Engineer: The target is an archaeal DHHA1 domain-containing protein: MGSYQSSAARALLSLGAHVAFVAGESKDKVRVNMRATEDFYNKTGVHLARDLSIPIGKKLGGVGGGHPTAAGLSVPGQVQDILKICVDILRESAGPFQT

The starting antibody Fv, numbered sequentially along each chain, is: VH: DVQLVESGGGLVQPGGSLRLSCTVSGITFDDYIMTWVRQAPGKGLEYIGYITDYGLKNYADSVKGRFTISKDTSKNTVYLQMNSLRAEDTAVYYCARISLRSFSFDLWGQGTLVTVSS VL: DIQMTQSPSTLSASVGDRVTITCQSSQNVRRNYSLSWYQQKPGKAPKLLIYWISNLQSGVPSRFSGSGSGTEFTLTISSLQPDDFATYYCAGFRRLDGGTFGQGTKLEIK

The two are predicted to dock like this:
Amino acid sequence: MGSYQSSAARALLSLGAHVAFVAGESKDKVRVNMRATEDFYNKTGVHLARDLSIPIGKKLGGVGGGHPTAAGLSVPGQVQDILKICVDILRESAGPFQT
Amino acid sequence: DVQLVESGGGLVQPGGSLRLSCTVSGITFDDYIMTWVRQAPGKGLEYIGYITDYGLKNYADSVKGRFTISKDTSKNTVYLQMNSLRAEDTAVYYCARISLRSFSFDLWGQGTLVTVSS
Amino acid sequence: DIQMTQSPSTLSASVGDRVTITCQSSQNVRRNYSLSWYQQKPGKAPKLLIYWISNLQSGVPSRFSGSGSGTEFTLTISSLQPDDFATYYCAGFRRLDGGTFGQGTKLEIK
């Protein structure tokens, strides 16, 4: 396993603390690892790959993939901007989760 | 209070270009999405596109490739650059804000008229 | 992309009537796609009435209500007032798809 010297950033969501994004830079790309609890998926229907990583990857000229509760994204850009996009689209996808 | 004021409308020939401006006044710390929506005379509303404060963009298929949305944060202004204009682009052009609370067009300007005619 | 189809295109009604306007979406509207309703009077910009299917915007009279799920949504005016004669639009928005509007329903005095 190679070692990365890039900065890692973590976004915490107030959506019941059931979703985490961990981002880091590698060369000229931002990588985001996404995790959600099974409970979040069952309650909101948000699929991390279908609703986030895949369409964000396509939109920003990179790639995304994964599963309903575990997904990855690799796109050009800045870590702060990419995390903000991910958080904003997650909030939008969850909607008024618990109003 | 936040207010939106469009400007730059007018008469232009087919094939021409025109740039619309939307100036945002008032102070807000909320994230927002700025949009353009148009309405041809006697017709319904048509979404054009958006830009976010971090530069994410979207365009309706009818204008993709011809229209460009941009932002100048130093002037609190959003622009719509319209190229290769056609008669069917004749409309009142509104800028409108998407609220992050409602994800709906909750604030609108009064619009600016663009007429594309020989 | 999601498309919105409104019916009827024109509706004639009298003051005091209960009226409904229907919006059909081409795909299921999930909670990540805010279905909203707008009122527009001639020469004026649209005004938001309802967001997230059934939430009343601040300052909008309680005679307006929204409902629906899946692909079918309605705007209801429980007792029509003179100020309610206008054109109504349904719409949706999300970042990845952008926005879309129904073609409008003109509500006219009978």
């Amino acid at each position: 396993m190679g070692s990365y010297q890039s900065s890692a950033a973590r976004a915490l969501l107030s959506l019941g603390a059931h979703v985490a994004f961990v981002a880091g830079e590698s060369k000229d790309k931002v990588r985001v690892n996404m995790r959600a609890t099974e409970d979040f998926y069952n309650k909101t229907g948000v699929h991390l790959a279908r609703d986030l990583s895949i369409p964000i990857g396509k939109k920003l000229g990179g790639v995304g993939g994964g599963h309903p509760t575990a997904a990855g994204l690799s796109v050009p850009g800045q870590v702060q901007d990419i995390l903000k996009i991910c958080v904003d689209i997650l909030r939008e996808s969850a909607g008024p989760f618990q109003t | 209070d936040v207010q939106l004021v469009e400007s730059g409308g007018g008469l232009v020939q087919p094939g021409g270009s025109l740039r619309l401006s939307c100036t945002v006044s008032g102070i807000t710390f909320d994230d927002y999405i700025m949009t353009w929506v148009r309405q041809a005379p006697g017709k319904g509303l048509e979404y054009i596109g958006y830009i976010t404060d971090y530069g994410l963009k979207n365009y309706a298929d009818s204008v993709k490739g011809r229209f460009t949305i941009s932002k100048d944060t130093s002037k609190n202004t959003v622009y719509l650059q319209m190229n290769s204009l056609r008669a069917e682009d004749t409309a009142v052009y509104y800028c409108a804000r998407i609220s992050l609370r409602s994800f709906s067009f909750d604030l609108w300007g009064q619009g600016t008229l663009v007429t594309v005619s020989s | 992309d999601i498309q919105m189809t409104q019916s009827p295109s024109t509706l004639s009604a009298s003051v005091g009537d209960r009226v409904t306007i229907t919006c059909q979406s081409s795909q299921n509207v999930r909670r990540n796609y805010s279905l909203s309703w707008y009122q527009q009077k001639p020469g004026k910009a649209p005004k938001l009435l309802i967001y997230w299917i059934s939430n009343l915007q601040s300052g909008v009279p309680s005679r307006f209500s929204g409902s629906g799920s899946g692909t079918e949504f309605t705007l209801t005016i429980s007792s029509l007032q003179p100020d309610d004669f206008a054109t109504y639009y349904c719409a949706g928005f999300r970042r990845l798809d952008g926005g879309t509007f129904g073609q409008g329903t003109k509500l006219e005095i009978k």

Analyst: Every structure and binding outcome here is a computed prediction, not a measurement.

Engineer: The first step swaps heavy K to S at position 57, heavy F to I at position 103, and light L to A at position 96. Does that tend to improve or spoil binding?

Analyst: It tends to spoil predicted binding. Originally, heavy K57 hydrogen-bonds through its backbone to target K59, heavy F103 rests on target E92, and light L96 covers target P55 and I89. Smaller side chains may cover less, but the variant has no reliable pose. The start remains the template, our best design so far.

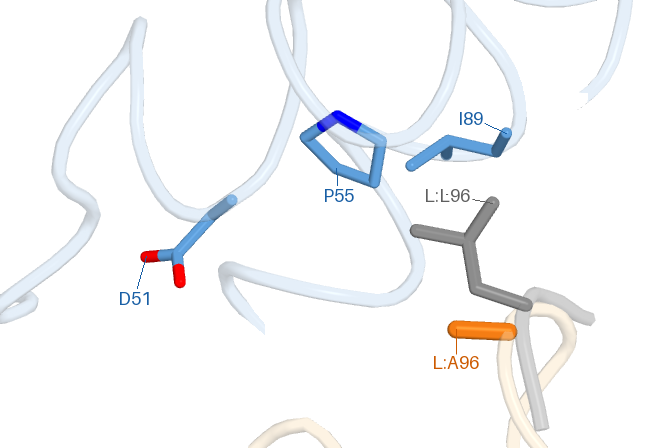
Light L to A at position 96 near target P55 and I89, with the old side chain gray, the new one orange and target residues blue. The close-ups each come from a single predicted structure, whose polar contacts are dashed; the discussion ignores those that don't recur across predictions.

Engineer: Consider heavy Y to F at position 54, heavy L to F at position 56, and light R to Y at position 30. Do they raise, lower or preserve binding?

Analyst: They lower it in the prediction. Heavy Y54, in CDR-H2, lies against target K84 and I85 and hydrogen-bonds to D88. Phenylalanine lacks the hydroxyl for that bond, though the uncertain pose leaves the cause open.

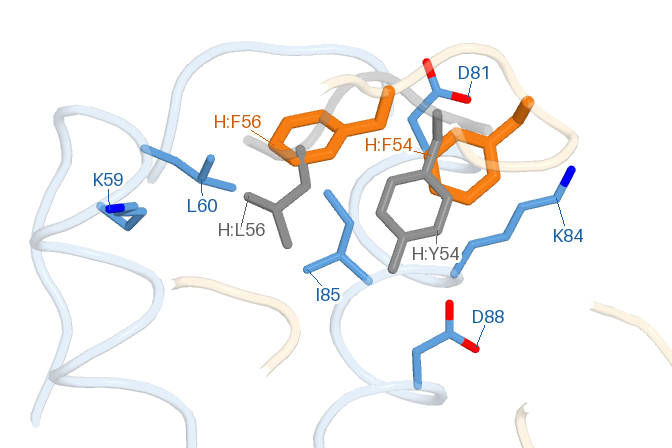
Heavy Y to F at position 54 and L to F at position 56, near target K59, K84, I85 and D88.

Engineer: Is a variant with heavy D to Y at position 31 and light L to R at position 96 going to bind worse?

Analyst: Yes, it is predicted to, and its placement is unclear. Heavy D31 gives up the charge that pairs with target K84, while arginine at light 96 may be a poor match for nonpolar target P55 and I89.

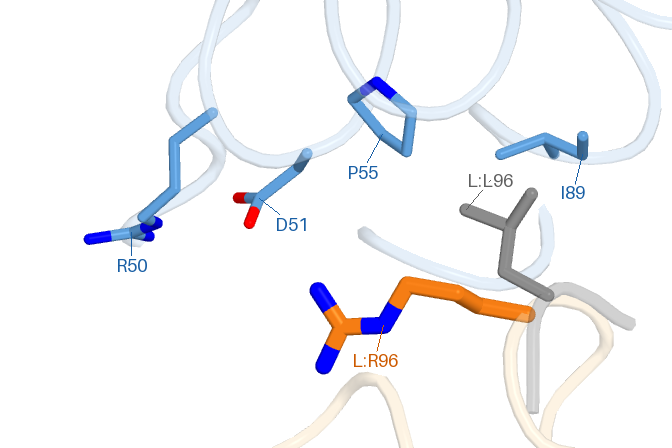
Light L to R at position 96, near target R50, D51, P55 and I89.

Engineer: Do heavy Y to K at position 54 and light R to L at position 31 improve or spoil binding?

Analyst: They spoil modelled binding. Light R31, in CDR-L1, hydrogen-bonds to the backbone of target T44, which a leucine side chain cannot do, and heavy 54 loses its ring. Either could matter, but there is no dependable pose to consult.

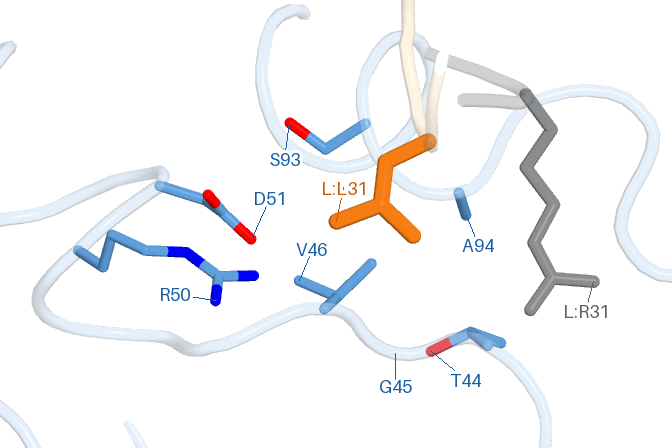
Light R to L at position 31, near target T44, G45 and A94.

Engineer: Consider heavy L to E at position 56 and light N to H at position 32. Is binding raised, lowered or preserved?

Analyst: Lowered, as computed. In the template, heavy L56 touches target K59 and light N32 touches target S93. Glutamate might seem a natural partner for that lysine, but the variant cannot be placed well enough to show any pairing.

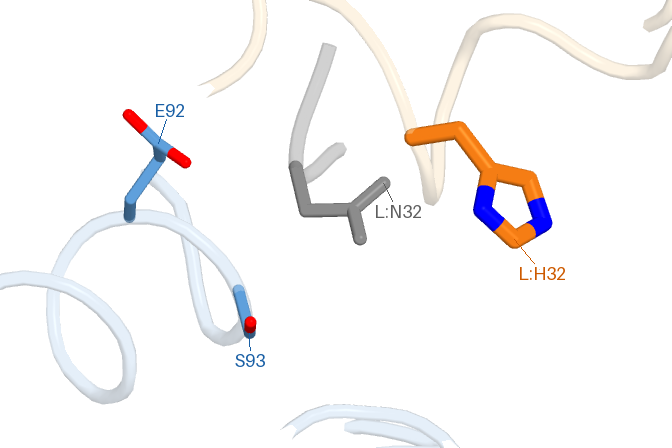
Light N to H at position 32, beside target E92 and S93.

Engineer: Will heavy Y to N at position 54 with light R to L at position 95 bind worse?

Analyst: No, far better by prediction, and this becomes the template. Heavy N54 trades the hydrogen bond to target D88 for one to the backbone of target D81. Light L95, in CDR-L3, loses arginine's salt bridges to target D88 and E92, yet still sits against D88 and I89 and keeps its backbone bond to E92. Heavy L100 also reaches target D88. Leucine may suit the greasy patch at target I89, but neither swap is tested alone.

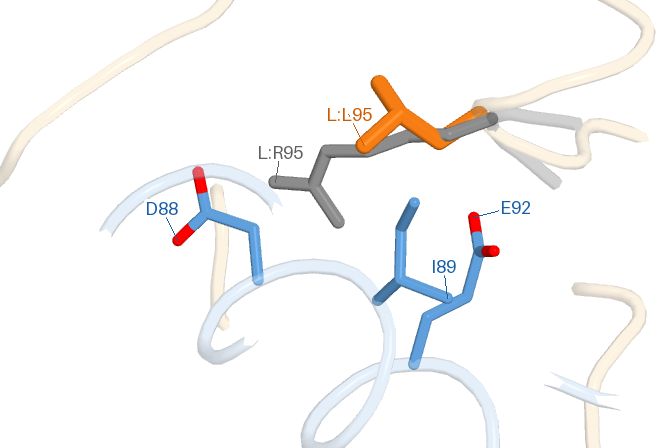
Light R to L at position 95, beside target D88, I89 and E92.

Engineer: Do heavy D to L at position 31, light R to I at position 30, and light N to D at position 32 tend to improve or spoil binding?

Analyst: They spoil it badly in the prediction, leaving no trustworthy pose. Heavy 31 can no longer form its salt bridge to target K84, and light 32 brings a negative charge beside target S93. Both are plausible costs.

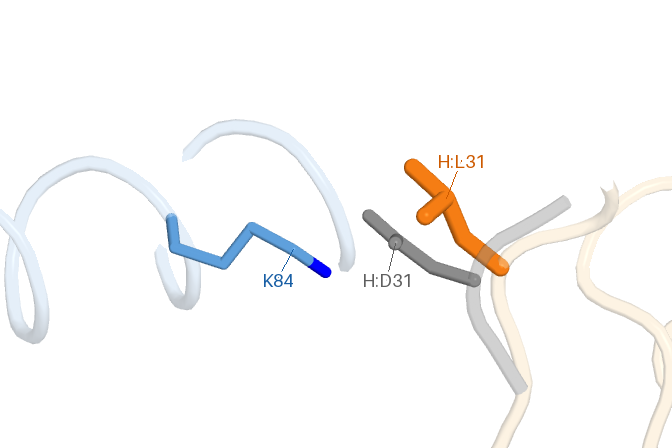
Heavy D to L at position 31, near target K84.

Engineer: Consider heavy D to S at position 30 and heavy F to L at position 105. Do they raise, lower or preserve binding?

Analyst: They preserve predicted binding, so the template stays. Neither original residue holds a steady contact. Heavy S30 grazes target K84 and light L96 picks up target I56, without evident benefit.

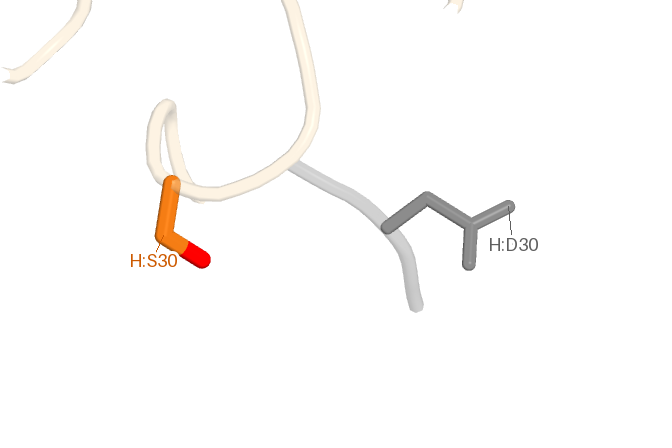
Heavy D to S at position 30, with no target residue close enough to draw.

Engineer: Is binding worse with heavy D to S at position 30, heavy N to Y at position 54, and light V to I at position 29?

Analyst: No, it is predicted to be better, and all three enter the template. The restored heavy Y54 spreads over target D81, K84, I85 and D88 and regains its hydrogen bond to D88. Light L96 adds target I56, while heavy L56 and K57 let go of target K59. The ring is a plausible source of the gain, since the other swapped residues make no steady contact, but they could act indirectly.

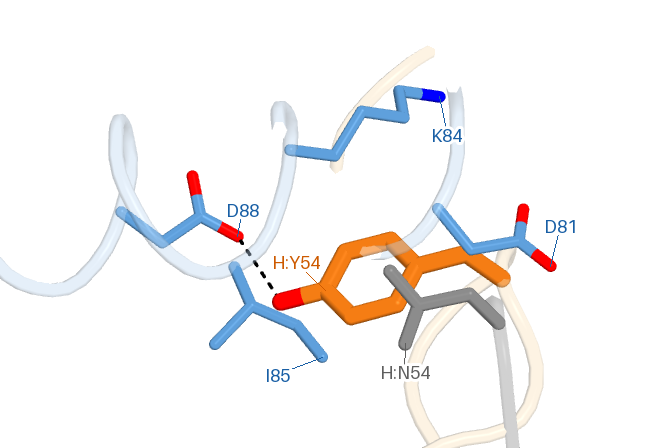
Heavy N to Y at position 54, beside target D81, K84, I85 and D88.

Engineer: Do heavy F to L at position 105 and light R to N at position 30 improve or spoil binding?

Analyst: They seem to do neither in the model, and are not kept. Neither position engages the target steadily. New hydrogen bonds from light R31 to the target G45 backbone and from light N32 to target S93 bring no clear advantage.

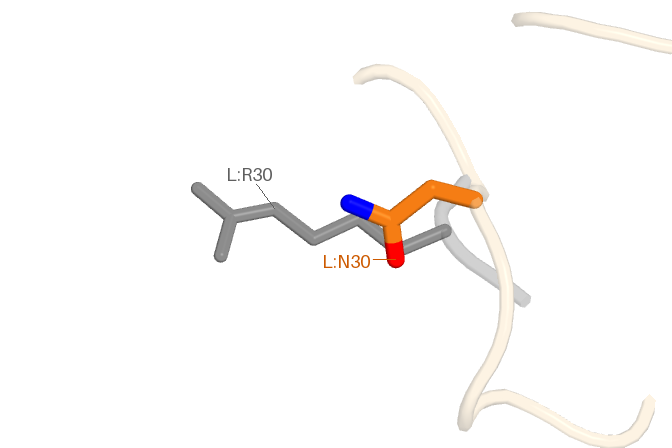
Light R to N at position 30, with no target residue within drawing range.

Engineer: Consider three light swaps: R to N at position 30, Q to E at position 57, and G to L at position 99. Is binding raised, lowered or preserved?

Analyst: Preserved, as computed, so the template is unchanged. These positions lack lasting target contacts before and after, which may explain the tolerance. Light N32 slips off target S93 at no apparent cost.

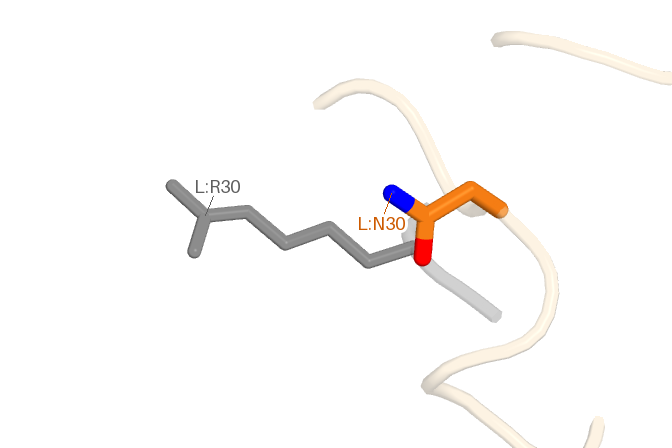
Light R to N at position 30, with no target residue near enough to show.

Engineer: Will heavy Y to L at position 54 with heavy F to K at position 103 bind worse?

Analyst: Yes, far worse in the prediction, and the pose shifts. Heavy L54 meets target V87 in place of tyrosine's broad patch. Heavy K103 gains a salt bridge to target E92 but leaves R91. Heavy D53 also loses its salt bridge to target K84, and light W52 comes off target E92 and G95. The new charge pair apparently cannot offset that rearrangement.

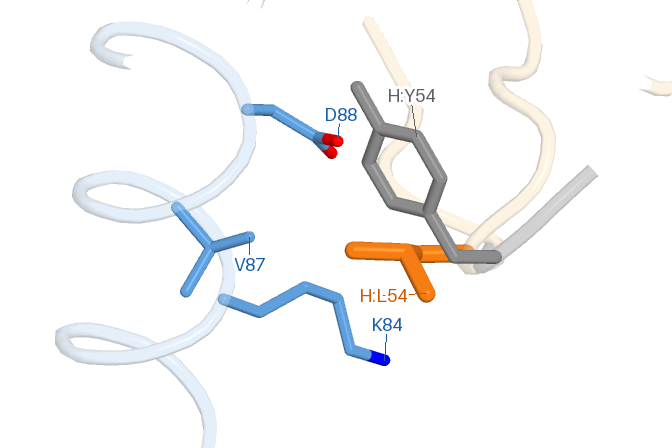
Heavy Y to L at position 54, near target K84, V87 and D88.

Engineer: Do heavy L to F at position 100 and light R to Y at position 31 tend to improve or spoil binding?

Analyst: They tend to spoil predicted binding. Heavy F100, in CDR-H3, meets target D88 more fully than leucine does. Light Y31, however, only skims the surface, losing arginine's bond to the target T44 backbone and its contact with target F97. That loss may dominate.

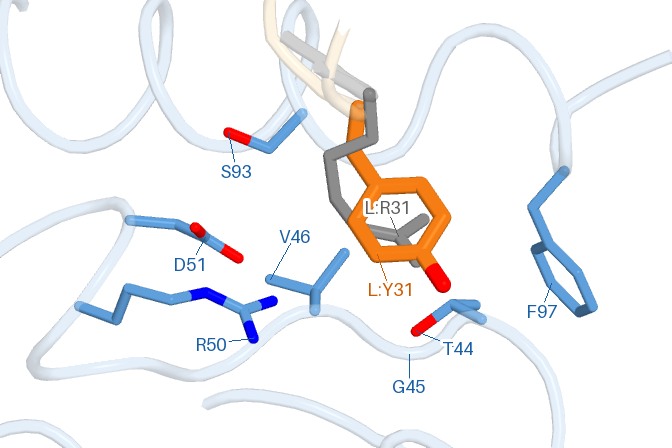
Light R to Y at position 31, near target T44, G45 and F97.

Engineer: Consider heavy L to G at position 56 and light L to H at position 95. Do they raise, lower or preserve binding?

Analyst: They lower it sharply in the model. Light H95 keeps the contacts with target I89 and E92, heavy 56 loses only faint ones, and heavy Y54 stops resting on target D88. These changes hardly explain so large a drop. Glycine may loosen CDR-H2, or histidine may suit target I89 poorly.

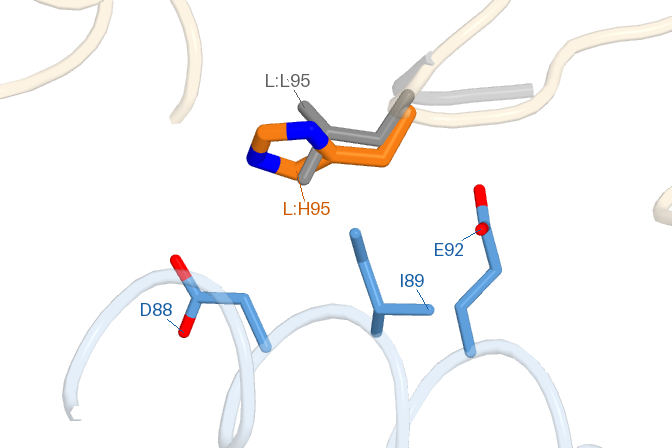
Light L to H at position 95, beside target D88, I89 and E92.

Engineer: Is binding worse with heavy D to R at position 53 and heavy L to S at position 100?

Analyst: Yes, it is expected to be worse. The salt bridge from heavy D53 to target K84 gives way to neighboring positive charges. Repulsion is the likelier cause, since heavy 100 only brushes target D88 and R91 with either side chain.

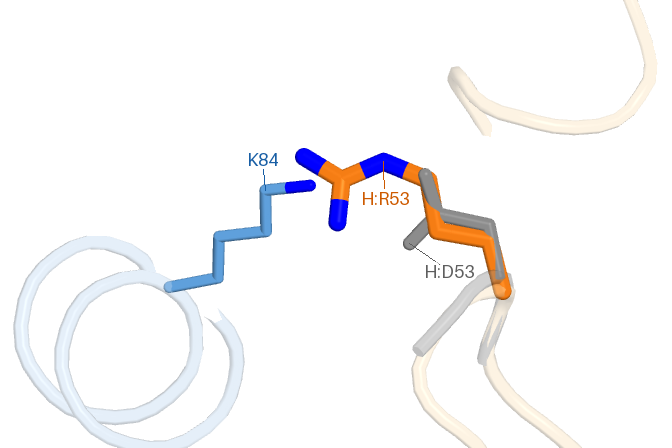
Heavy D to R at position 53, beside target K84.

Engineer: Do heavy D to T at position 31 and heavy Y to R at position 54 improve or spoil binding?

Analyst: Neither, by prediction, so the template stays. Heavy D31 has no steady contact to lose in this template. Heavy R54 still lies along target D81, K84 and I85, and a salt bridge to D81 may compensate for the lost hydrogen bond to D88.

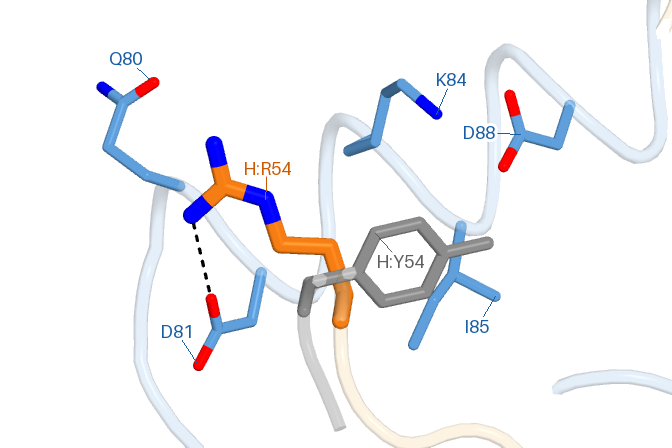
Heavy Y to R at position 54, near target D81, K84, I85 and D88.

Engineer: Consider heavy L to F at position 100 and light L to I at position 96. Is binding raised, lowered or preserved?

Analyst: Lowered, in the prediction. Light I96 keeps touching target P55 and K59 but loses I56, I89 and the backbone bond to K59, suggesting that side-chain shape matters here. Heavy F100 again leans on target D88 in a poorer variant, so it may share the blame.

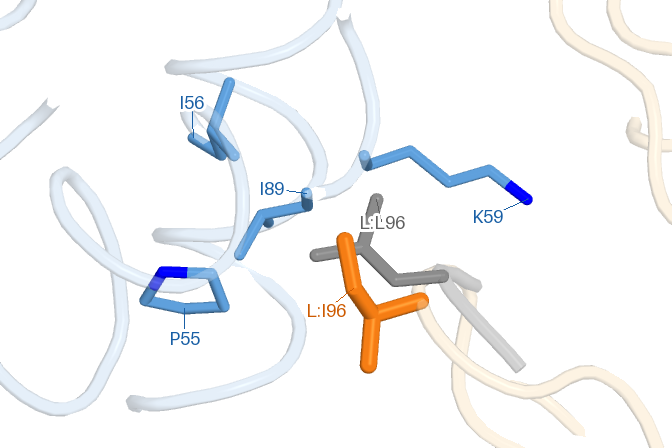
Light L to I at position 96, near target P55, I56, K59 and I89.

Engineer: Will heavy Y to L at position 54 with heavy L to Y at position 56 bind worse?

Analyst: Yes, far worse as modelled. Heavy Y56 settles against target L60 and I85, but heavy L54 reaches only target Q80 and K84 and makes no hydrogen bond. Both steps with leucine there fall steeply, which points to that swap without isolating it.

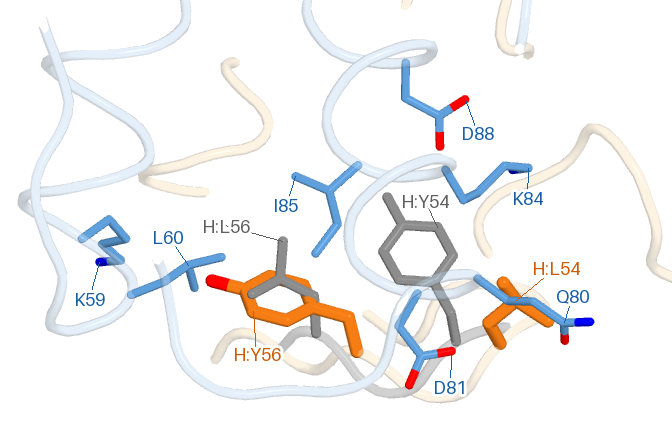
Heavy Y to L at position 54 and L to Y at position 56, near target L60, Q80, K84 and I85.

Engineer: Which design is best overall?

Analyst: The template from step nine, predicted to bind far better than the start. It carries heavy D to S at position 30, light V to I at position 29, and light R to L at position 95: VH: DVQLVESGGGLVQPGGSLRLSCTVSGITFSDYIMTWVRQAPGKGLEYIGYITDYGLKNYADSVKGRFTISKDTSKNTVYLQMNSLRAEDTAVYYCARISLRSFSFDLWGQGTLVTVSS VL: DIQMTQSPSTLSASVGDRVTITCQSSQNIRRNYSLSWYQQKPGKAPKLLIYWISNLQSGVPSRFSGSGSGTEFTLTISSLQPDDFATYYCAGFRLLDGGTFGQGTKLEIK

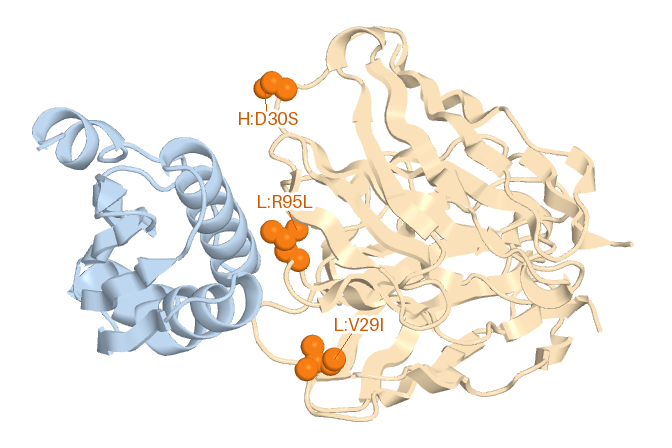
The whole final complex, with the target pale blue, the binder pale orange and side chains that differ from the start as orange spheres.

Engineer: What does this target want from a binder?

Analyst: The predictions favor leucines at light 95 and 96, against target I89 and the adjoining P55, I56 and K59. At heavy 54 they favor a side chain that combines packing with a polar bond along the target helix from D81 to D88: tyrosine, with arginine apparently comparable. They also favor an acid at heavy 53 facing target K84, and arginine at light 31 reaching the target T44 backbone. Heavy F103 on target R91 and E92, and light W52 on target E92, G95 and P96, supply aromatic packing.

Because the swaps come in groups, the warnings are inferences. The predictions argue against leucine at heavy 54, a positive charge at heavy 53, and replacing light R31, L95 or L96. Every step that alters heavy L56 or L100 also fares worse, despite their faint contacts in the best design.